Nanobody binder to a DUF982 domain-containing protein from Aminobacter sp. SR38

The most distinctive feature of this site is a phenylalanine on a target helix, a large aromatic ring that a binder can cover from several sides. The target is a DUF982 domain-containing protein from Aminobacter sp. SR38, and the binder is a nanobody. Structures and binding changes alike were computed with a structure prediction model, not measured in the lab.

Target sequence: MDFAPPVLLKGPGFDLREIRSVADATAWLQEWPVNARSPFWYLASNALQGAVDGTMSTADAREAFEAFCKSSGLLLV
Starting nanobody: EVQLVESGGGVVQPGGSLRLSCVASRIGYRLGDVAWYRQTPGNQRDWLATILRSGISSYADSVKGRFTVSRDNAKNTVYLQMNSLRPEDTALYYCRDYNSNYWGQGTLVTVSS

In silico complex, binder last:
């Protein structure tokens, strides 16, 4: 389940991070500190699982992940 | 300034249902992504559900399957449908709009026989 184009996140300094799939986004979320998991974290996590389970489209899961990234100040655009 | 107004709270019996509404006070203001919270005395606010402007939503485990968040963007309104209510759902319910970061004043839900 690929994101096309990838979701672009800002990293330290001038680094660009590309999130290319539901699997990449899921891994990113699972490494997020437990005590910093906002309502947007849960929205993204649930949507990504829905895409894996076939109950949500990959496009909707991407949108939910982008909302998390935007809420966390990570999204480049 | 923009204020959010919750409504639809009241007293219901266990197993009952209520529908809460969240609206903005300013004409022309459009709600962004919205989350519902609740608070009991002496405790911090607990997150319940989030809905994006697009309608994508998620729920806390404690209310999943019982509560449904929805929105009508033409009416600029977000709803929380609460079914199968339990005494532990008794709380002050708030909506939060992430476009403005404003909170509402809350609407009280009491679940008792």

Numbering is sequential along each chain, so the nanobody positions do not follow an antibody scheme. The phenylalanine is F40 of the target. Around it on the helices lie P39, Y42, L43, N46 and A67, a mostly greasy surface, with the acidic D60 and E63 to one side. In the starting design, D33 in CDR1, L52 in CDR2 and Y98 in CDR3 all rested against F40. W47, a framework residue, covered P39 and Y42. The rest of CDR2 reached over L43: T50, I56 and S58 touched it, I56 also met D60 and E63, and S54 hydrogen-bonded to E63. Each design below was made from the best one so far, called the parent.

The first design carried two changes in CDR2, S58F and Y59N. In this design, the bond with the target was predicted to be stronger than in the parent, so both changes were kept. S58 had hydrogen-bonded to the backbone of the target's L43 and touched L43 and N46. F58 lost that hydrogen bond but covered Y42, L43 and N46. Y59 had only grazed N46, and N59 had no steady contact. The larger greasy surface at 58 probably helped, though the two changes were not tested apart.

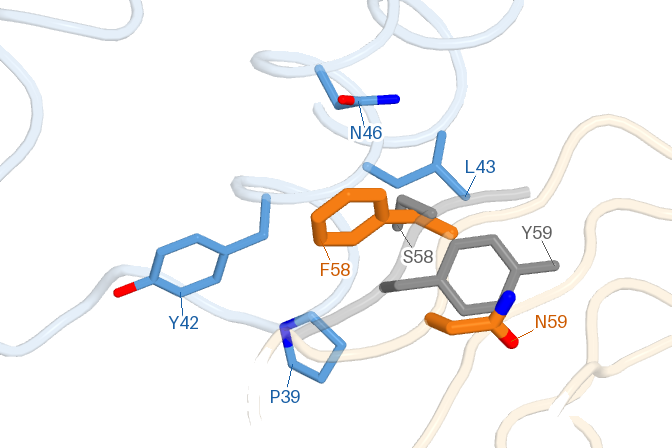
Close-up of S58F and Y59N, with the old side chains gray, the new ones orange, and target residues P39, Y42, L43 and N46 blue. Here and below, any dashes link polar atoms that lie close in one sampled model; the text follows the consensus of the predictions, so the two can differ.

Next came I56W with S57V, neighbors in CDR2. The thing to know about this pair is that it was predicted to weaken the interaction with the target severely. In the parent, I56 lay against D60 and E63 while S57 made slight contact with L43. The model could not place either new side chain reliably. Tryptophan is much bulkier than isoleucine and may not have fitted, but the pair leaves the blame unassigned.

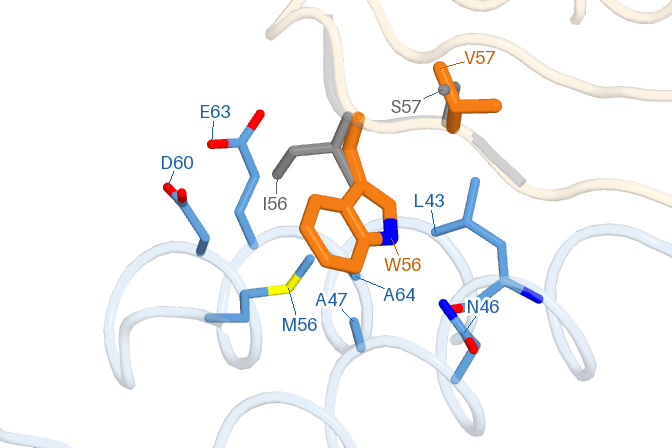
Close-up of I56W and S57V, laid onto the earlier design's pose, with target residues L43, N46, A47, M56, D60, E63 and A64.

Another design combined S54H and F58D. Modeling suggested that, upon these changes, the binder lost a great deal of affinity for the target. S54 had held a hydrogen bond to E63, and F58 had covered Y42, L43 and N46; neither replacement had a dependable position. Aspartate is small and charged, a likely poor match for the greasy part of that surface, but the effect of S54H cannot be separated from it.

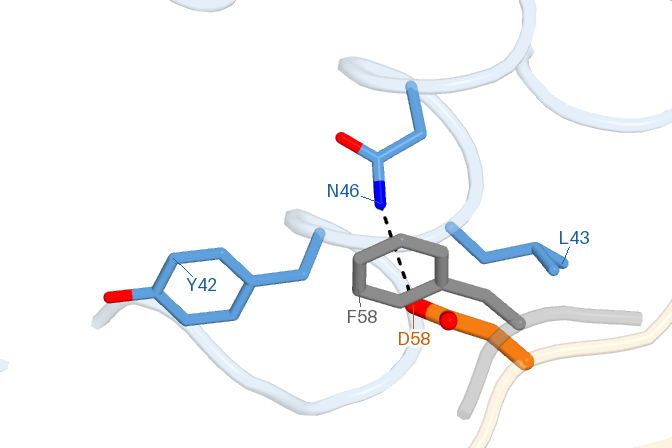
Close-up of F58D, with target residues Y42, L43 and N46.

S57T and Y98F, in CDR2 and CDR3, were made together. Think of the pair as a predicted downgrade to binding, and a large one. Y98 had rested against F40, and S57 had brushed L43. Both changes are small: one adds a methyl group, the other removes a hydroxyl and keeps the aromatic ring. The parent's contacts do not explain so large a loss, and with the new interface unresolved, the cause stays open.

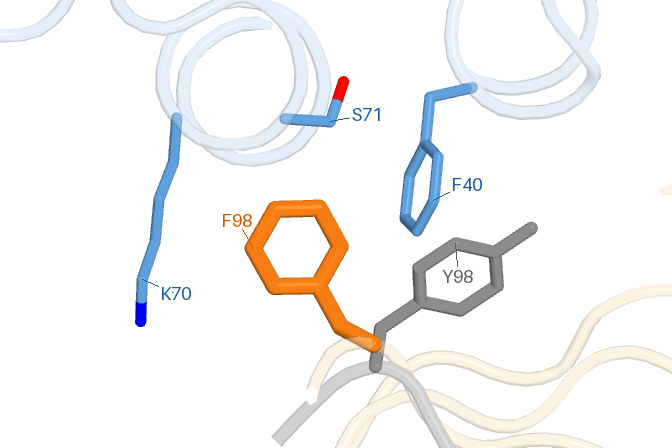
Close-up of Y98F, laid onto the earlier design's pose, with target residues F40, K70 and S71.

The following design paired L52R with Y98D. In it, the bond with the target was predicted to be far weaker than in the parent. L52 had sat against F40, L43 and A67, and Y98 against F40, so both changes put a charge where a greasy or aromatic side chain had met F40. That mismatch is a plausible reason for the loss, though the model gave no trustworthy placement for either residue and the two were not separated.

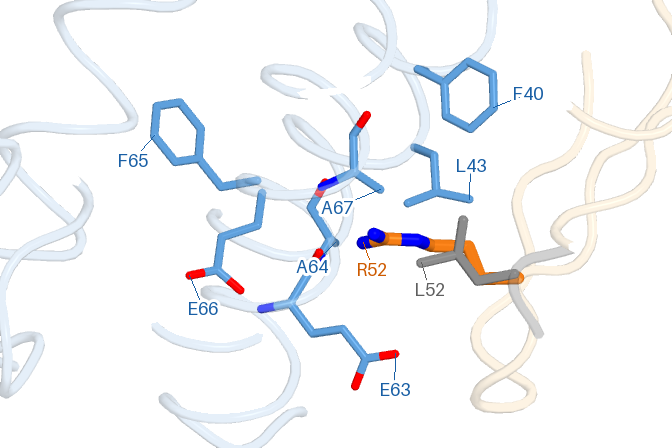
Close-up of L52R, laid onto the earlier design's pose, with target residues F40, L43, E63, A64, F65, E66 and A67.

F58W was a single change in CDR2. The thing to know about it is that it was predicted to weaken the interaction with the target, though the interface held together. F58 had covered Y42, L43 and N46; W58 kept L43 and N46 but lost Y42. The larger ring system was probably too big to settle as F58 had, so F58 stayed.

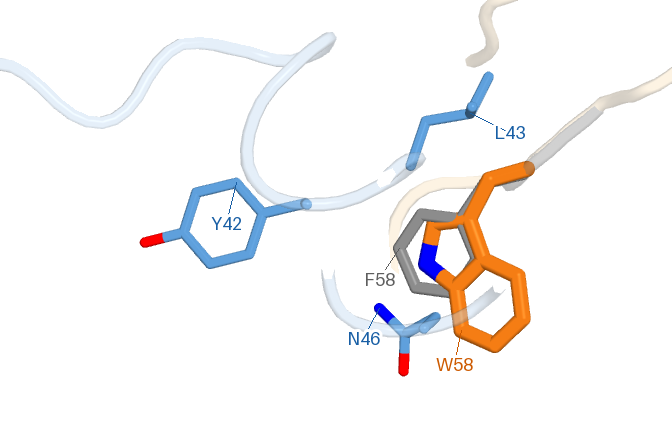
Close-up of F58W, with target residues Y42, L43 and N46.

D33T in CDR1 was made together with S57A in CDR2. Modeling suggested that, upon these changes, the binder lost much of its affinity for the target. D33 had rested against F40 and S57 had lightly met L43, and neither contact could be traced with confidence afterwards. Threonine removes the negative charge at 33, and alanine removes the hydroxyl at 57, but the contacts do not show which loss mattered.

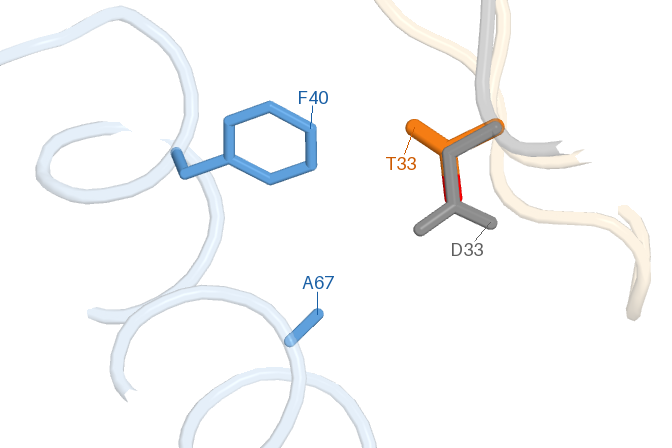
Close-up of D33T, laid onto the earlier design's pose, with target residues F40 and A67.

F58L returned to position 58 alone. Think of it as a predicted neutral change for binding. L58 met the same three target residues as F58: Y42, L43 and N46. Leucine is greasy but not aromatic, which suggests that this spot does not need a ring. With no gain, the parent kept F58.

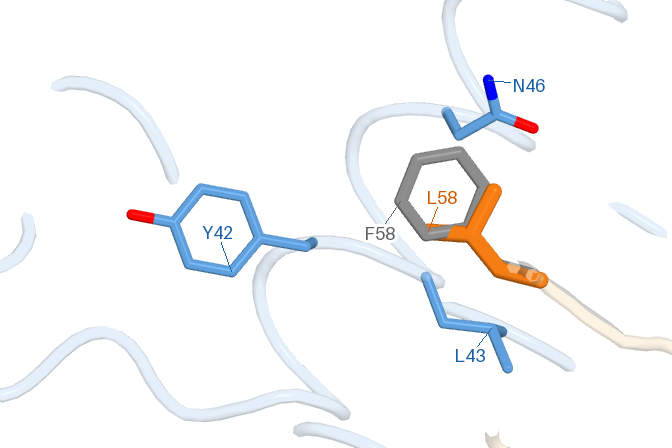
Close-up of F58L, with target residues Y42, L43 and N46.

I56L and S57R were combined in CDR2. In this design, the bond with the target was predicted to be far weaker than in the parent. I56 had touched D60 and E63, and S57 had just reached L43; the model was unsure where L56 and R57 would go. Leucine matches isoleucine in size and greasiness, so those properties do not explain the drop, and the bulky, charged R57 may have contributed.

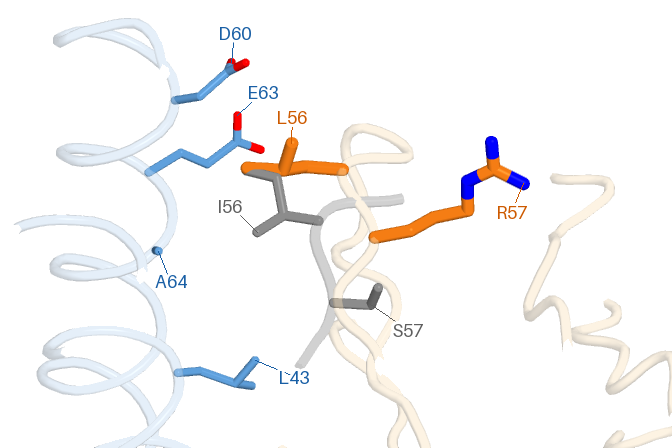
Close-up of I56L and S57R, with target residues L43, D60, E63 and A64.

I56Y changed position 56 by itself. The thing to know about it is that it was predicted to weaken the interaction with the target greatly. The contacts of I56 with D60 and E63 were replaced by no reliable arrangement. Because nothing else changed, the loss belongs to this substitution; the tyrosine ring was probably too large for the space isoleucine had filled.

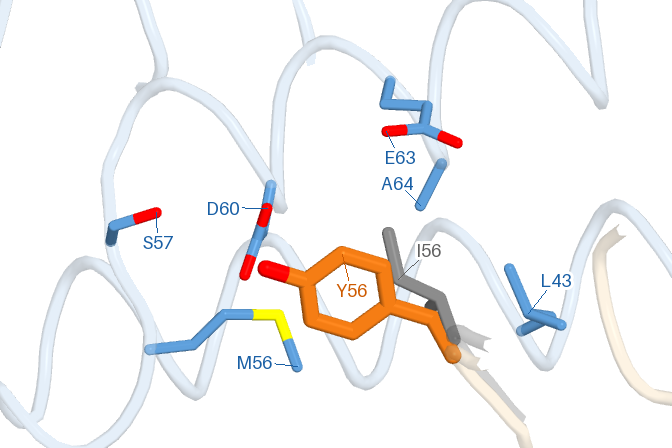
Close-up of I56Y, laid onto the earlier design's pose, with target residues L43, M56, S57, D60, E63 and A64.

I56D was another lone change there. Modeling suggested that, upon I56D, the binder lost affinity for the target by a wide margin. I56 had lain beside two acidic residues, D60 and E63. An aspartate adds a third negative charge to that neighborhood, and repulsion is the likely reason the model found no secure interface.

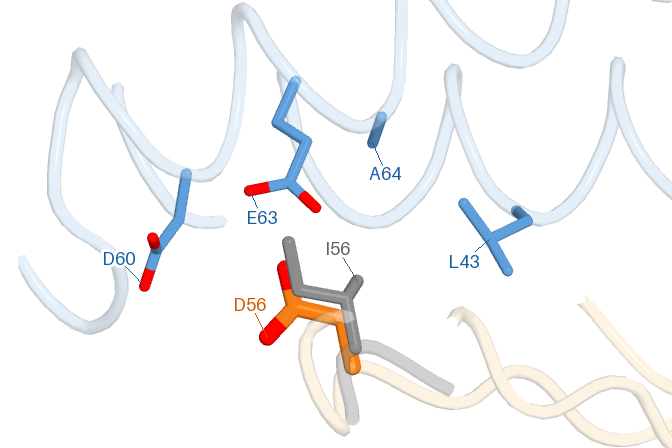
Close-up of I56D, laid onto the earlier design's pose, with target residues L43, D60, E63 and A64.

S54T and I56L were made together in CDR2. Think of the pair as a large predicted downgrade to binding. S54 had hydrogen-bonded to E63, and I56 had touched D60 and E63. Threonine keeps a hydroxyl and leucine stays greasy, so basic chemistry was preserved at both positions, yet neither residue was confidently placed. The contacts do not say which change was responsible.

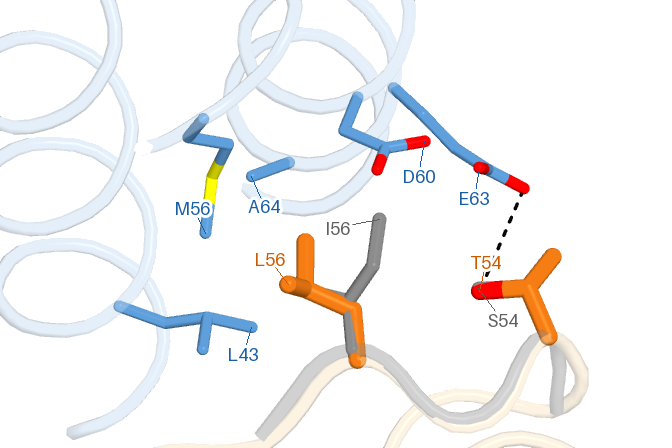
Close-up of S54T and I56L, with target residues L43, M56, D60, E63 and A64.

S54G then altered position 54 alone. In the S54G design, the bond with the target was predicted to be far weaker than in the parent. Glycine has no side chain to take the place of the serine hydroxyl, so the hydrogen bond to E63 could not be kept. Its loss is the simplest explanation, though the whole interface had become uncertain in the model.

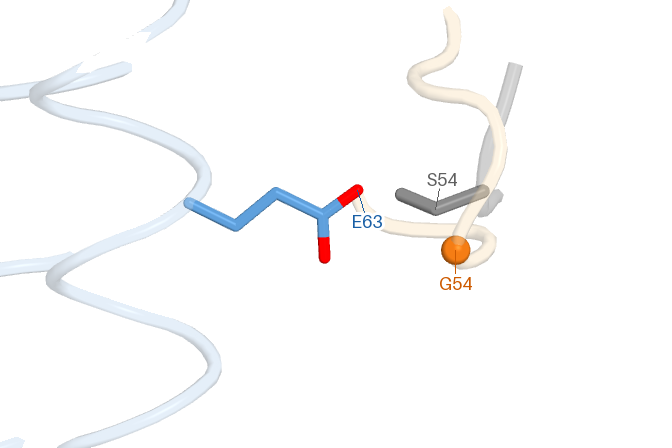
Close-up of S54G, with target residue E63.

L52M, also in CDR2, swapped one greasy side chain for another. The thing to know about it is that it was predicted to weaken the interaction with the target severely. L52 had bridged F40, L43 and A67, and no firm position emerged for M52. Since both residues are greasy, the compact shape of leucine may be what mattered, but the contacts do not prove it.

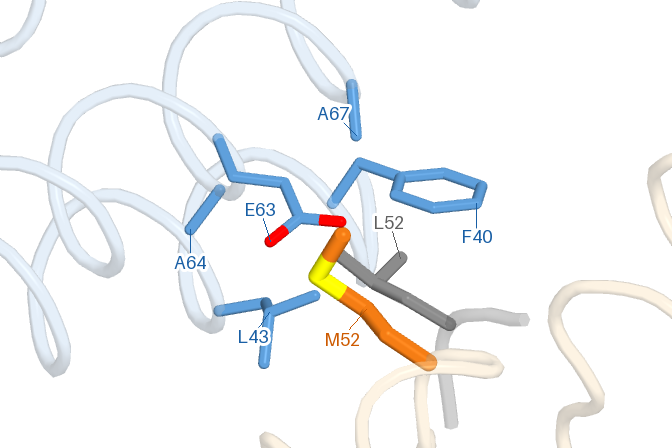
Close-up of L52M, with target residues F40, L43, E63, A64 and A67.

F58V brought a smaller greasy residue to position 58. Modeling suggested that, upon F58V, the binder gained affinity for the target, and V58 was carried forward. It met Y42, L43 and N46, just as F58 had, while nearby T50 loosened its hold on L43. The contact list therefore does not account for the gain; a better fit of the smaller side chain is possible.

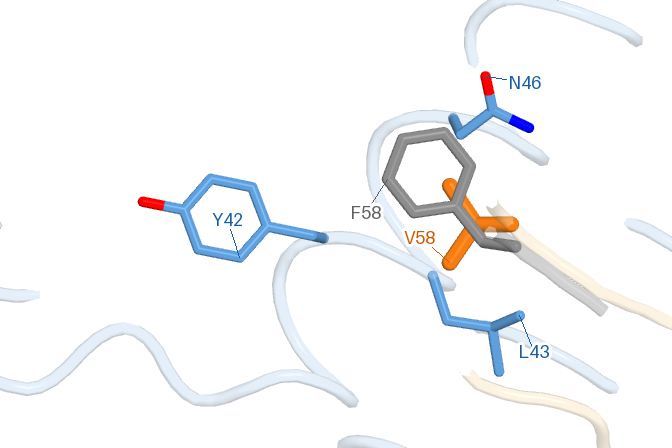
Close-up of F58V, with target residues Y42, L43 and N46.

T50V was made alone, at the start of CDR2. Think of it as a predicted upgrade to binding, and it was kept. T50 had only skimmed P39, F40 and L43, whereas V50 sat firmly against all three. Valine is close to threonine in size but has no hydroxyl, so it probably suits this greasy patch better.

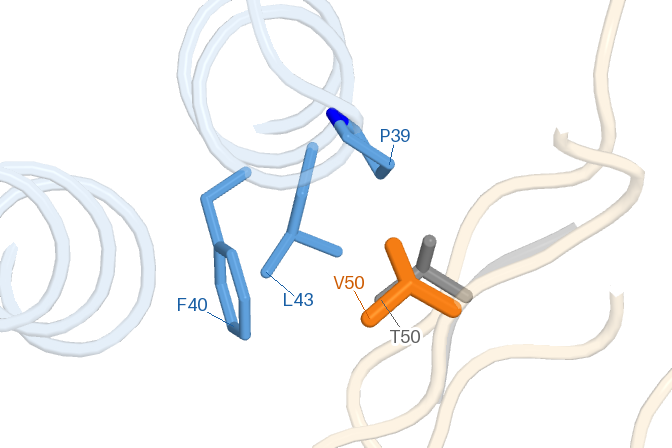
Close-up of T50V, with target residues P39, F40 and L43.

That T50V design was the best overall. It differs from the starting nanobody by T50V, S58V and Y59N, and was predicted to bind far better.

Final nanobody: EVQLVESGGGVVQPGGSLRLSCVASRIGYRLGDVAWYRQTPGNQRDWLAVILRSGISVNADSVKGRFTVSRDNAKNTVYLQMNSLRPEDTALYYCRDYNSNYWGQGTLVTVSS

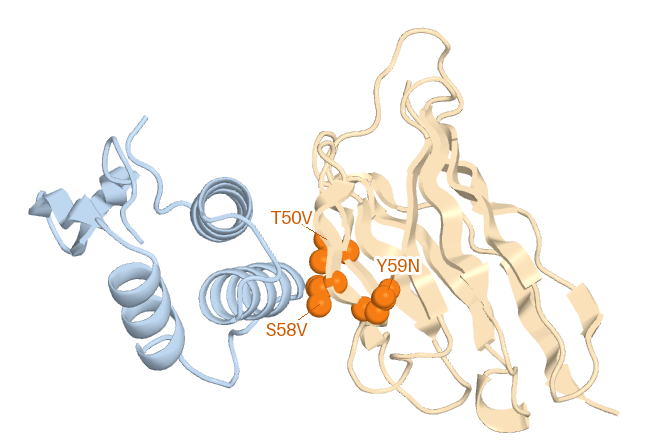
The whole final complex, with the target pale blue, the binder pale orange, and the side chains that differ from the start shown as orange spheres.

What this target wants, as far as the predictions go, is a close greasy cover over F40 and L43 with one polar anchor at the acidic edge. They favor valine at 50, against P39, F40 and L43, and leucine at 52, where even methionine cost a great deal. At 58 they favor a greasy side chain of modest size: valine did best, phenylalanine and leucine came out level behind it, and tryptophan was worse. Aspartate there appeared only in a failed pair.

Serine at 54 should stay, since its hydrogen bond to E63 is part of the best interface and glycine alone was very costly. Isoleucine at 56 should stay too: tyrosine and aspartate each failed alone beside D60 and E63, while tryptophan and leucine failed only in company. D33 and Y98 both cover F40 and are best left alone, but they were changed only in pairs, so their own importance is unsettled. The same caution applies to S57, and the value of N59 was never separated from the change at 58. W47 was not varied; it covers P39 and Y42 and is a sensible residue to keep. Above all, the predictions advise against adding bulk or negative charge at 56, or trading away the leucine at 52.